# Reading a nanobody interface, swap by swap

We start with a nanobody modelled against a cyanovirin-N domain-containing protein from Mortierellaceae fungi.

The target: MAGNFTSSCRNMKLIDGHILYAECRDFQGEWFQSTLDLDEHLGNDNGVFRWYDKNFSHSAEDVRLVDGGTIAAKLRRWSDQQWESSSVSLNNMITNNDGRLEFSEF

The starting nanobody: QVQLVESGGGLVQPGGRLRLSCAASGFTFSIYPMQWYRQSPGTERELVAAISSTGRGSDYGDSVKGRFTISRDNAKTTVYLEMNSLKPEDTATYYCSAFIKRRDYWGRGTQVTVSS

In silico complex, binder last:
């Protein structure tokens, strides 16, 4: 079961272009501030975001959060050094576990 | 602190071979792609070859494809450019390059001269 953190989190932001911040509701309905470093779970595979990889922000420009749940950026391709516009839904892999943002492992 | 040091350039006859090396230090070499560029006087630098961080993917400029091979040894933190069937048009200063944390780094370059 992947992700879907946006259904129970609010006030989503990116800090320093790679740290996801949100206020996440726990099982009792209380709200907690939580962060998750996307550079630990998301990489740049020649201009395309790749889960289970690292350090996407090291080769990214114009990193932004869209609609609170999609990360978008220009990613540099290693093959020709050109910039590619790319995006990925963070709901694919990011979950709220009792008030904490977590990467969903299987 | 990032350092890229090219070596292996020289004078060679047309049809000859050279092997360039780029010794890298000051960063985690194994997680970054690497590139070779070249520049002749009066021209812009041109991308010659690129290699993925693992060494499993590579790409080449059209003018060198089939003649040049890029490779890397992550244990020795070194990237290589094997140049075969050299032509006078390959005469240039060759630069090793990496894009690290959103900044371009370049070596000092090594001169390759192909002349009869």
């Amino acid at each position: 079961m992947a992700g879907n953190f946006t259904s129970s989190c609010r006030n989503m932001k990116l800090i320093d272009g790679h740290i996801l911040y949100a206020e996440c509701r726990d099982f009792q309905g209380e709200w907690f501030q939580s962060t998750l470093d996307l550079d630990e779970h998301l990489g740049n595979d020649n201009g395309v975001f790749r889960w289970y990889d690292k350090n996407f922000s090291h080769s990214a420009e114009d990193v932004r959060l869209v609609d609170g749940g999609t990360i978008a950026a220009k990613l540099r391709r290693w093959s020709d050094q050109q910039w590619e516009s790319s995006s990925v839904s963070l709901n694919n892999m990011i979950t709220n576990n009792d008030g904490r943002l977590e990467f969903s492992e299987f | 602190q990032v350092q890229l040091v090219e070596s292996g350039g020289g004078l060679v006859q047309p049809g000859g071979r050279l092997r360039l090396s780029c010794a890298a230090s000051g960063f985690t070499f194994s997680i970054y792609p690497m590139q070779w560029y070249r520049q002749s006087p009066g021209t812009e630098r041109e991308l010659v070859a690129a290699i993925s961080s693992t060494g499993r993917g590579s790409d080449y400029g059209d003018s060198v494809k089939g003649r040049f091979t890029i490779s890397r040894d992550n244990a020795k933190t070194t990237v290589y450019l094997e140049m075969n069937s050299l032509k006078p048009e390959d005469t240039a200063t060759y630069y090793c390059s990496a894009f690290i944390k959103r900044r371009d780094y370049w070596g000092r370059g090594t001169q390759v001269t192909v002349s009869s």

Nothing here is measured in a lab: structures and outcomes alike are computed. Numbering runs sequentially along each chain, with no antibody scheme.

The binder's CDR1 and CDR2 gather around a target loop carrying Trp78, Ser79 and Gln81, while framework Leu47 rests on the target's Asp80. CDR3 reaches the target's helical His58 and Ser59 and its strand residues Arg76 and Trp83. Each step alters the best design so far, which we call the reference.

## 1. I100G

We begin in CDR3, where Ile100 has no steady target contact. Against the reference, I100G sharply lowers predicted affinity, and no reliable pose emerges. Lost contacts cannot explain this; perhaps glycine loosens the loop that positions its neighbours.

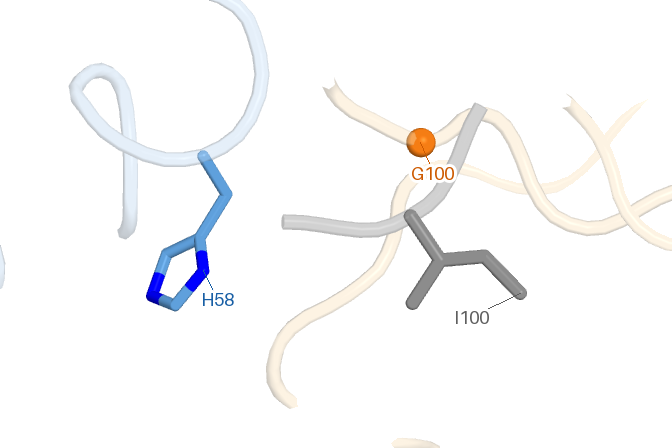
I100G beside the target's His58, with the old side chain gray, the new one orange and target residues blue. Each close-up shows one of several predicted models, with close polar atoms joined by dashes; only those that persist from model to model count as bonds in the text.

## 2. S52N and G57E

In CDR2, Ser52 rests on the target's Trp78, which Gly57 only grazes. The binder bearing both swaps is predicted to engage the target far more tightly, and becomes the reference. Asn52 and Glu57 both lie against Trp78. Fuller coverage of that ring may outweigh Glu57's nearness to the target's like-charged Asp45, though neither swap can take the credit alone.

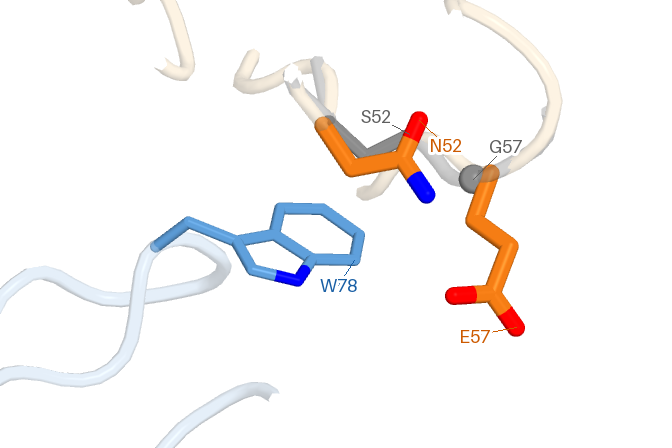
S52N and G57E with the target's Trp78.

## 3. N52S and F99N

Asn52 touches the target's Trp78, and CDR3's Phe99 sits against its Ser59, Arg76 and Trp83. Together these swaps seem strongly unfavorable to modelled binding. No pose is dependable. A small amide may be a poor substitute for a phenyl ring, but undoing Asn52 could also contribute.

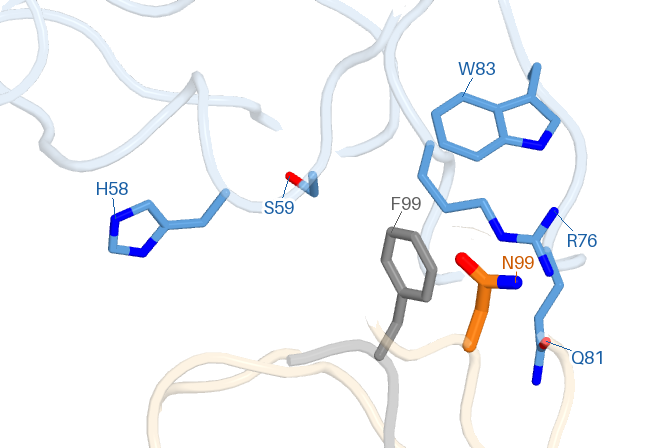
F99N with the target's Ser59, Arg76 and Trp83.

## 4. Y32V and F99G

CDR1's Tyr32 hydrogen-bonds to the target's His58, while Phe99 occupies the patch by its Trp83. This pair is predicted to weaken binding greatly, leaving the placement uncertain. Valine has no hydroxyl and glycine no side chain, so two anchors probably go at once.

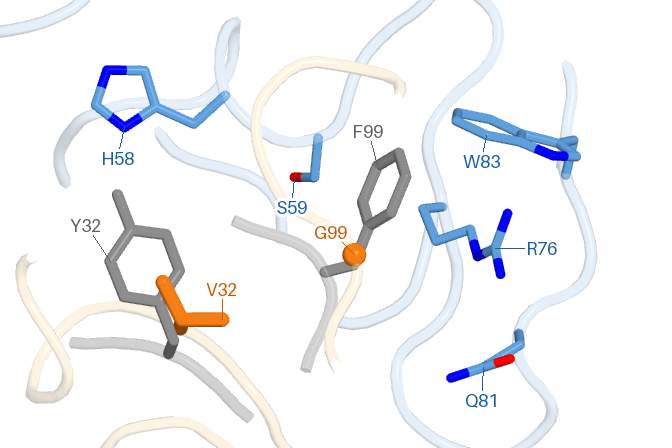
Y32V and F99G with the target's His58, Ser59, Arg76 and Trp83.

## 5. A50M

Ala50, in CDR2, nestles against the target's Trp78 and Ser79. Relative to the reference, A50M lowers predicted affinity steeply. No convincing pose results, plausibly because a space that suits a methyl group cannot take methionine.

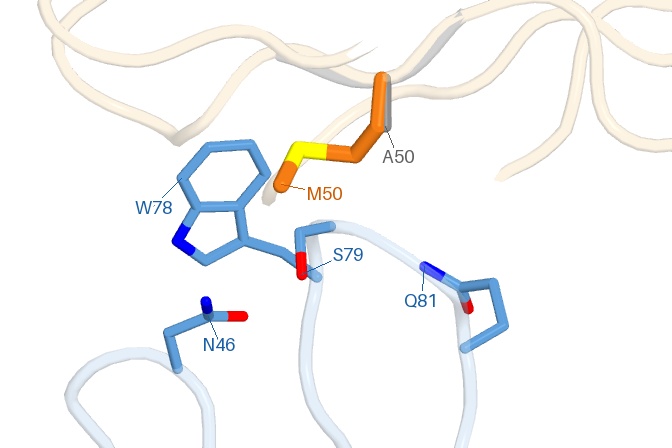
A50M laid onto the earlier design's pose, with the target's Trp78 and Ser79.

## 6. K101I

Lys101, in CDR3, leans on the target's His58. With K101I, the binder is expected to hold the target more tightly, and we carry it forward. Ile101 touches the same histidine, so the contacts alone do not explain the gain. A compact, branched side chain may suit the ring or steady the loop.

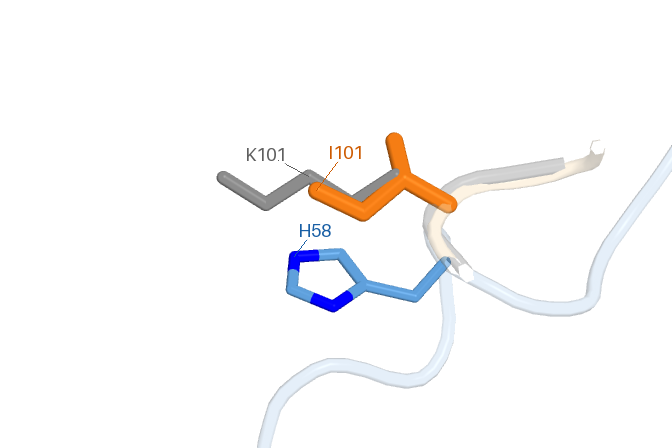
K101I with the target's His58.

## 7. I51L and E57L

Back in CDR2, Ile51 brushes the target's Trp78, and Glu57 lies on it, near the target's Asp45. The pair appears highly unfavorable to predicted binding.

The pose shifts. Leu51 has no steady contact, and Leu57 meets the target's Asp45 and Arg50. The binder's Ile31 now reaches the target's Asn55, and its Gln35 and Tyr37 reach Trp78, but three contacts go: binder Gln35 with target Gln81, Leu47 with Asp80, and Ala50 with Ser79. The new footing apparently cannot replace the old grip on that loop.

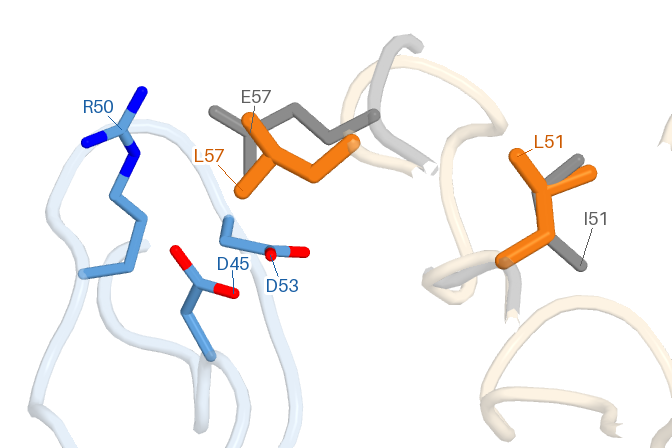
I51L and E57L with the target's Asp45, Arg50 and Asp53, the old binder laid onto the new pose.

## 8. F99I and R102Q

Both sit in CDR3: Phe99 lies against the target's Ser59, Arg76 and Trp83, while Arg102 hydrogen-bonds to the backbone of its Ser57 and pairs backbone to backbone with its His58. The calculation predicts much weaker binding, with no trustworthy pose. Losing the flat ring, arginine's reach, or both could be responsible.

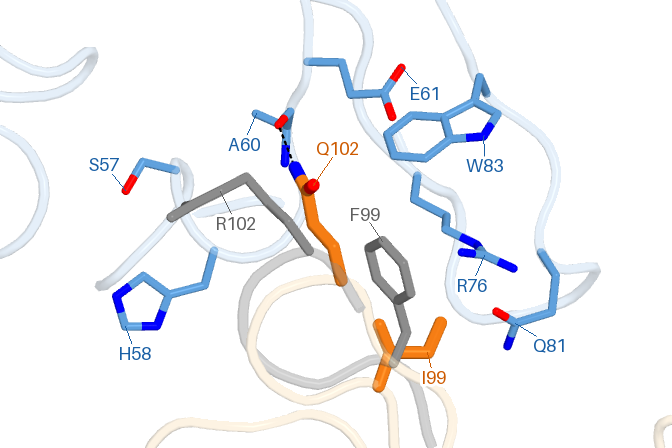
F99I and R102Q with the target's Ser57, His58, Arg76 and Trp83.

## 9. N52S, S58T and F99I

The binder's Asn52 touches the target's Trp78, its Ser58 skims that ring, and Phe99 contacts the patch by the target's Trp83. Compared with the reference, the trio greatly lowers predicted affinity. The pose is unresolved. Replacing Phe99 is a recurring suspect, but the CDR2 swaps blur the picture.

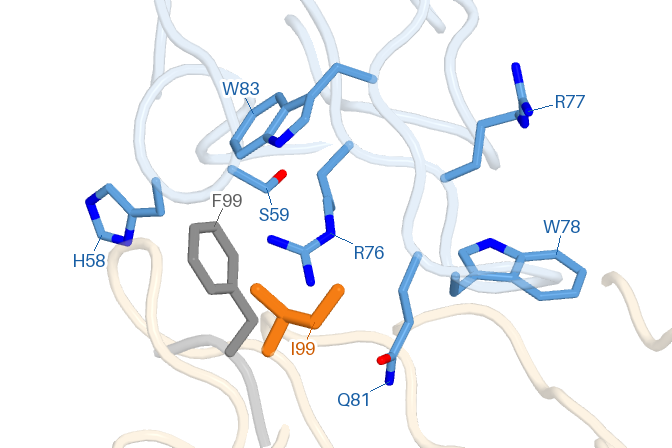
F99I with the target's Ser59, Arg76, Trp78 and Trp83.

## 10. R102Y

Arg102 holds the target's backbone at Ser57 and His58. The binder bearing R102Y is predicted to engage far less tightly. Tyr102 still bonds to Ser57, but the backbone pairing with His58 disappears, as does the binder's Asp59 contact with the target's Ser79. The rigid ring may nudge CDR3 out of register.

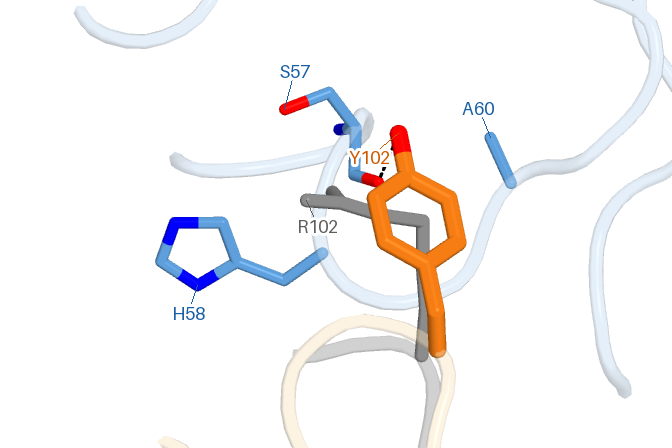
R102Y with the target's Ser57, His58 and Ala60.

## 11. Y32A and Q35R

In CDR1, Tyr32 both bonds to and rests on the target's His58, and Gln35 touches its Gln81. These swaps look strongly unfavorable to computed binding, and no clear pose forms. Alanine cannot offer tyrosine's ring or hydroxyl, and arginine may bring unwelcome bulk and charge near the target's Arg76; we cannot separate the two.

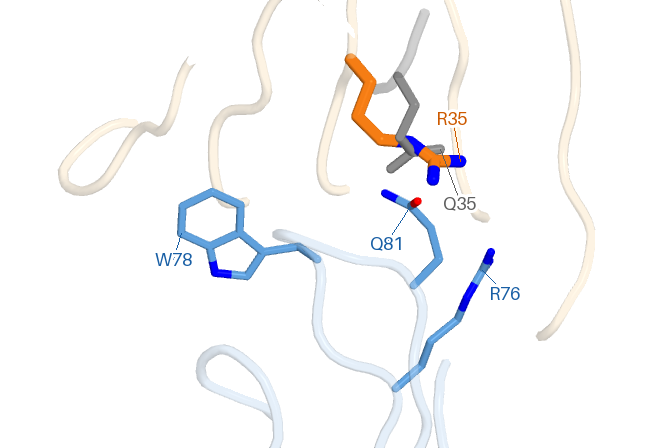
Q35R with the target's Arg76, Trp78 and Gln81.

## 12. F99I

Now Phe99, lying against the target's Ser59, Arg76 and Trp83, changes alone. F99I is predicted to weaken binding severely, again without a dependable pose. This swap could therefore account for steps 8 and 9 by itself. Being hydrophobic is apparently not enough: a flat aromatic face probably suits the neighbouring arginine and tryptophan.

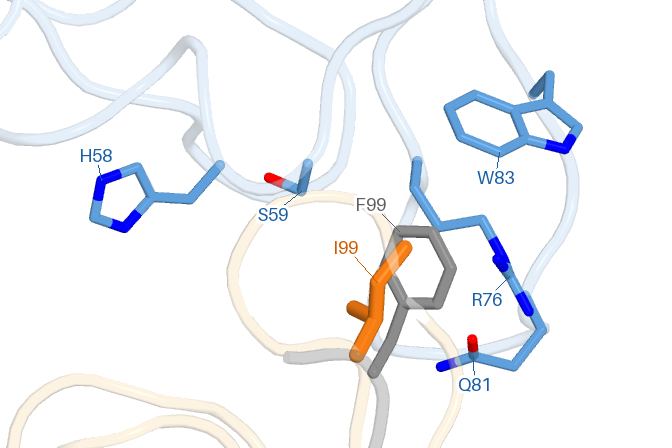
F99I with the target's Ser59, Arg76 and Trp83.

## 13. I51Y and I101Y

CDR2's Ile51 scarcely reaches the target's Trp78, while CDR3's Ile101 rests on its His58. Taking the reference as baseline, the pair lowers predicted affinity drastically. The binder finds no assured position. Either bulky ring might distort its loop, and this step cannot tell us which.

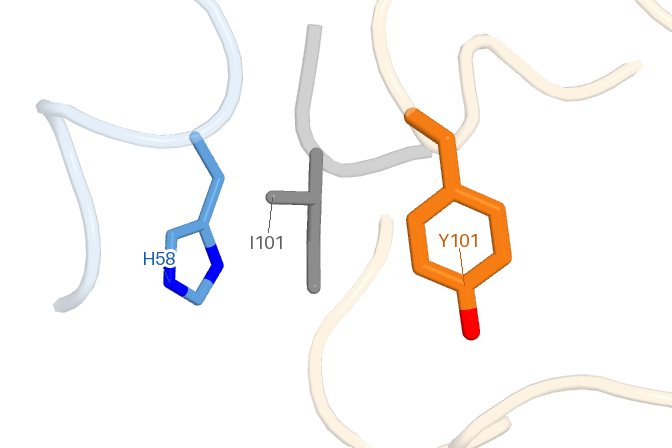
I101Y with the target's His58.

## 14. R102S

We return to Arg102 and its hydrogen bonds with the target's Ser57 and His58. With serine here, the binder is expected to engage less tightly. Ser102 keeps the backbone pairing with His58 but loses Ser57, presumably for lack of reach. The drop is milder than with tyrosine, suggesting that the His58 pairing matters more.

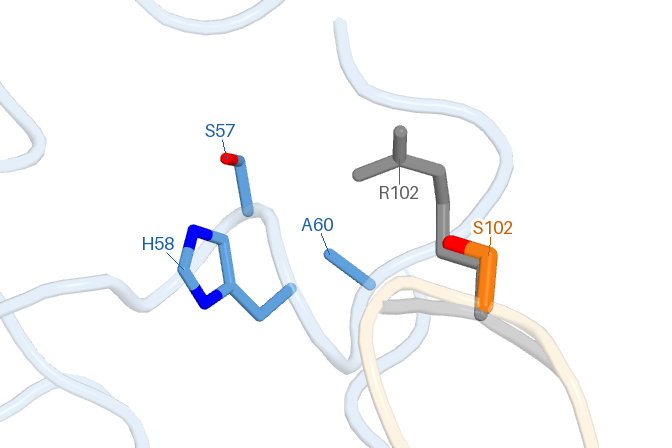
R102S with the target's Ser57, His58 and Ala60.

## 15. I101F and R102H

Ile101 lies on the target's His58, and Arg102 bonds to the backbone there and at Ser57. The combination seems very unfavorable to predicted binding. Phe101 still touches His58, and His102 bonds to the target's backbone at Ser57 and Ala60, but the His58 backbone pairing is gone. That echoes step 10, although Phe101 may share the blame.

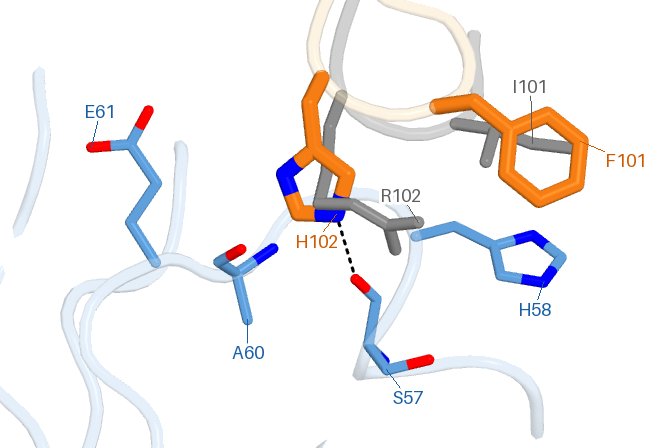
I101F and R102H with the target's Ser57, His58 and Ala60.

## 16. S53K, R56S and S58A

In CDR2, Ser53 and Arg56 have no steady target contact, and Ser58 just grazes the target's Trp78. These swaps are predicted to strengthen binding, and all three are kept. The binder's Lys53 forms a salt bridge with the target's Asp53, while Ser56 stays clear and Ala58 still only skims Trp78. The new charge pair is the likeliest cause, though no variant isolates it.

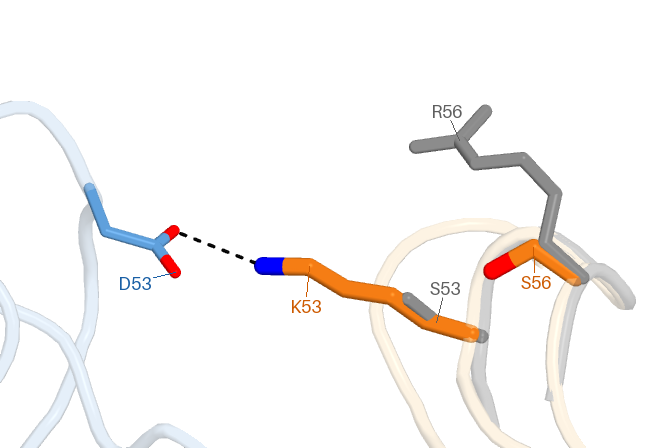
S53K and R56S with the target's Asp53.

## What this target wants

The best design overall carries S52N, S53K, R56S, G57E, S58A and K101I. It is predicted to bind far more strongly than the start, with a confidently modelled interface.

Its sequence: QVQLVESGGGLVQPGGRLRLSCAASGFTFSIYPMQWYRQSPGTERELVAAINKTGSEADYGDSVKGRFTISRDNAKTTVYLEMNSLKPEDTATYYCSAFIIRRDYWGRGTQVTVSS

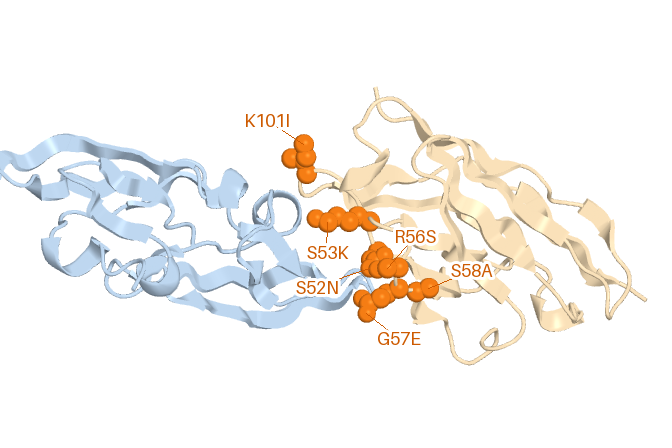
The whole final complex, with the target pale blue, the binder pale orange and side chains that differ from the start as orange spheres.

Around the target's Trp78 loop, the predictions favor a close fit: a small Ala50, with Pro33, Asn52 and Glu57 against the ring. The binder's Gln35, Leu47 and Asp59 hold the rest of that loop, and a positive Lys53 can reach the target's Asp53.

Between the target's Ser59, Arg76 and Trp83, they favor an aromatic Phe99. The binder's Asp104, never varied, forms a salt bridge with Arg76. At the target's His58, they favor Tyr32's ring and hydroxyl, a branched, nonpolar Ile101, and a long, flexible Arg102 that reaches Ser57 while preserving the backbone pairing.

They argue against methionine at binder position 50, giving up the ring at 99, glycine at 100, and tyrosine or serine at 102. Swaps at 32, 35 and 51, and rings at 101, also fare poorly, but only appear alongside other changes, so those warnings are less certain.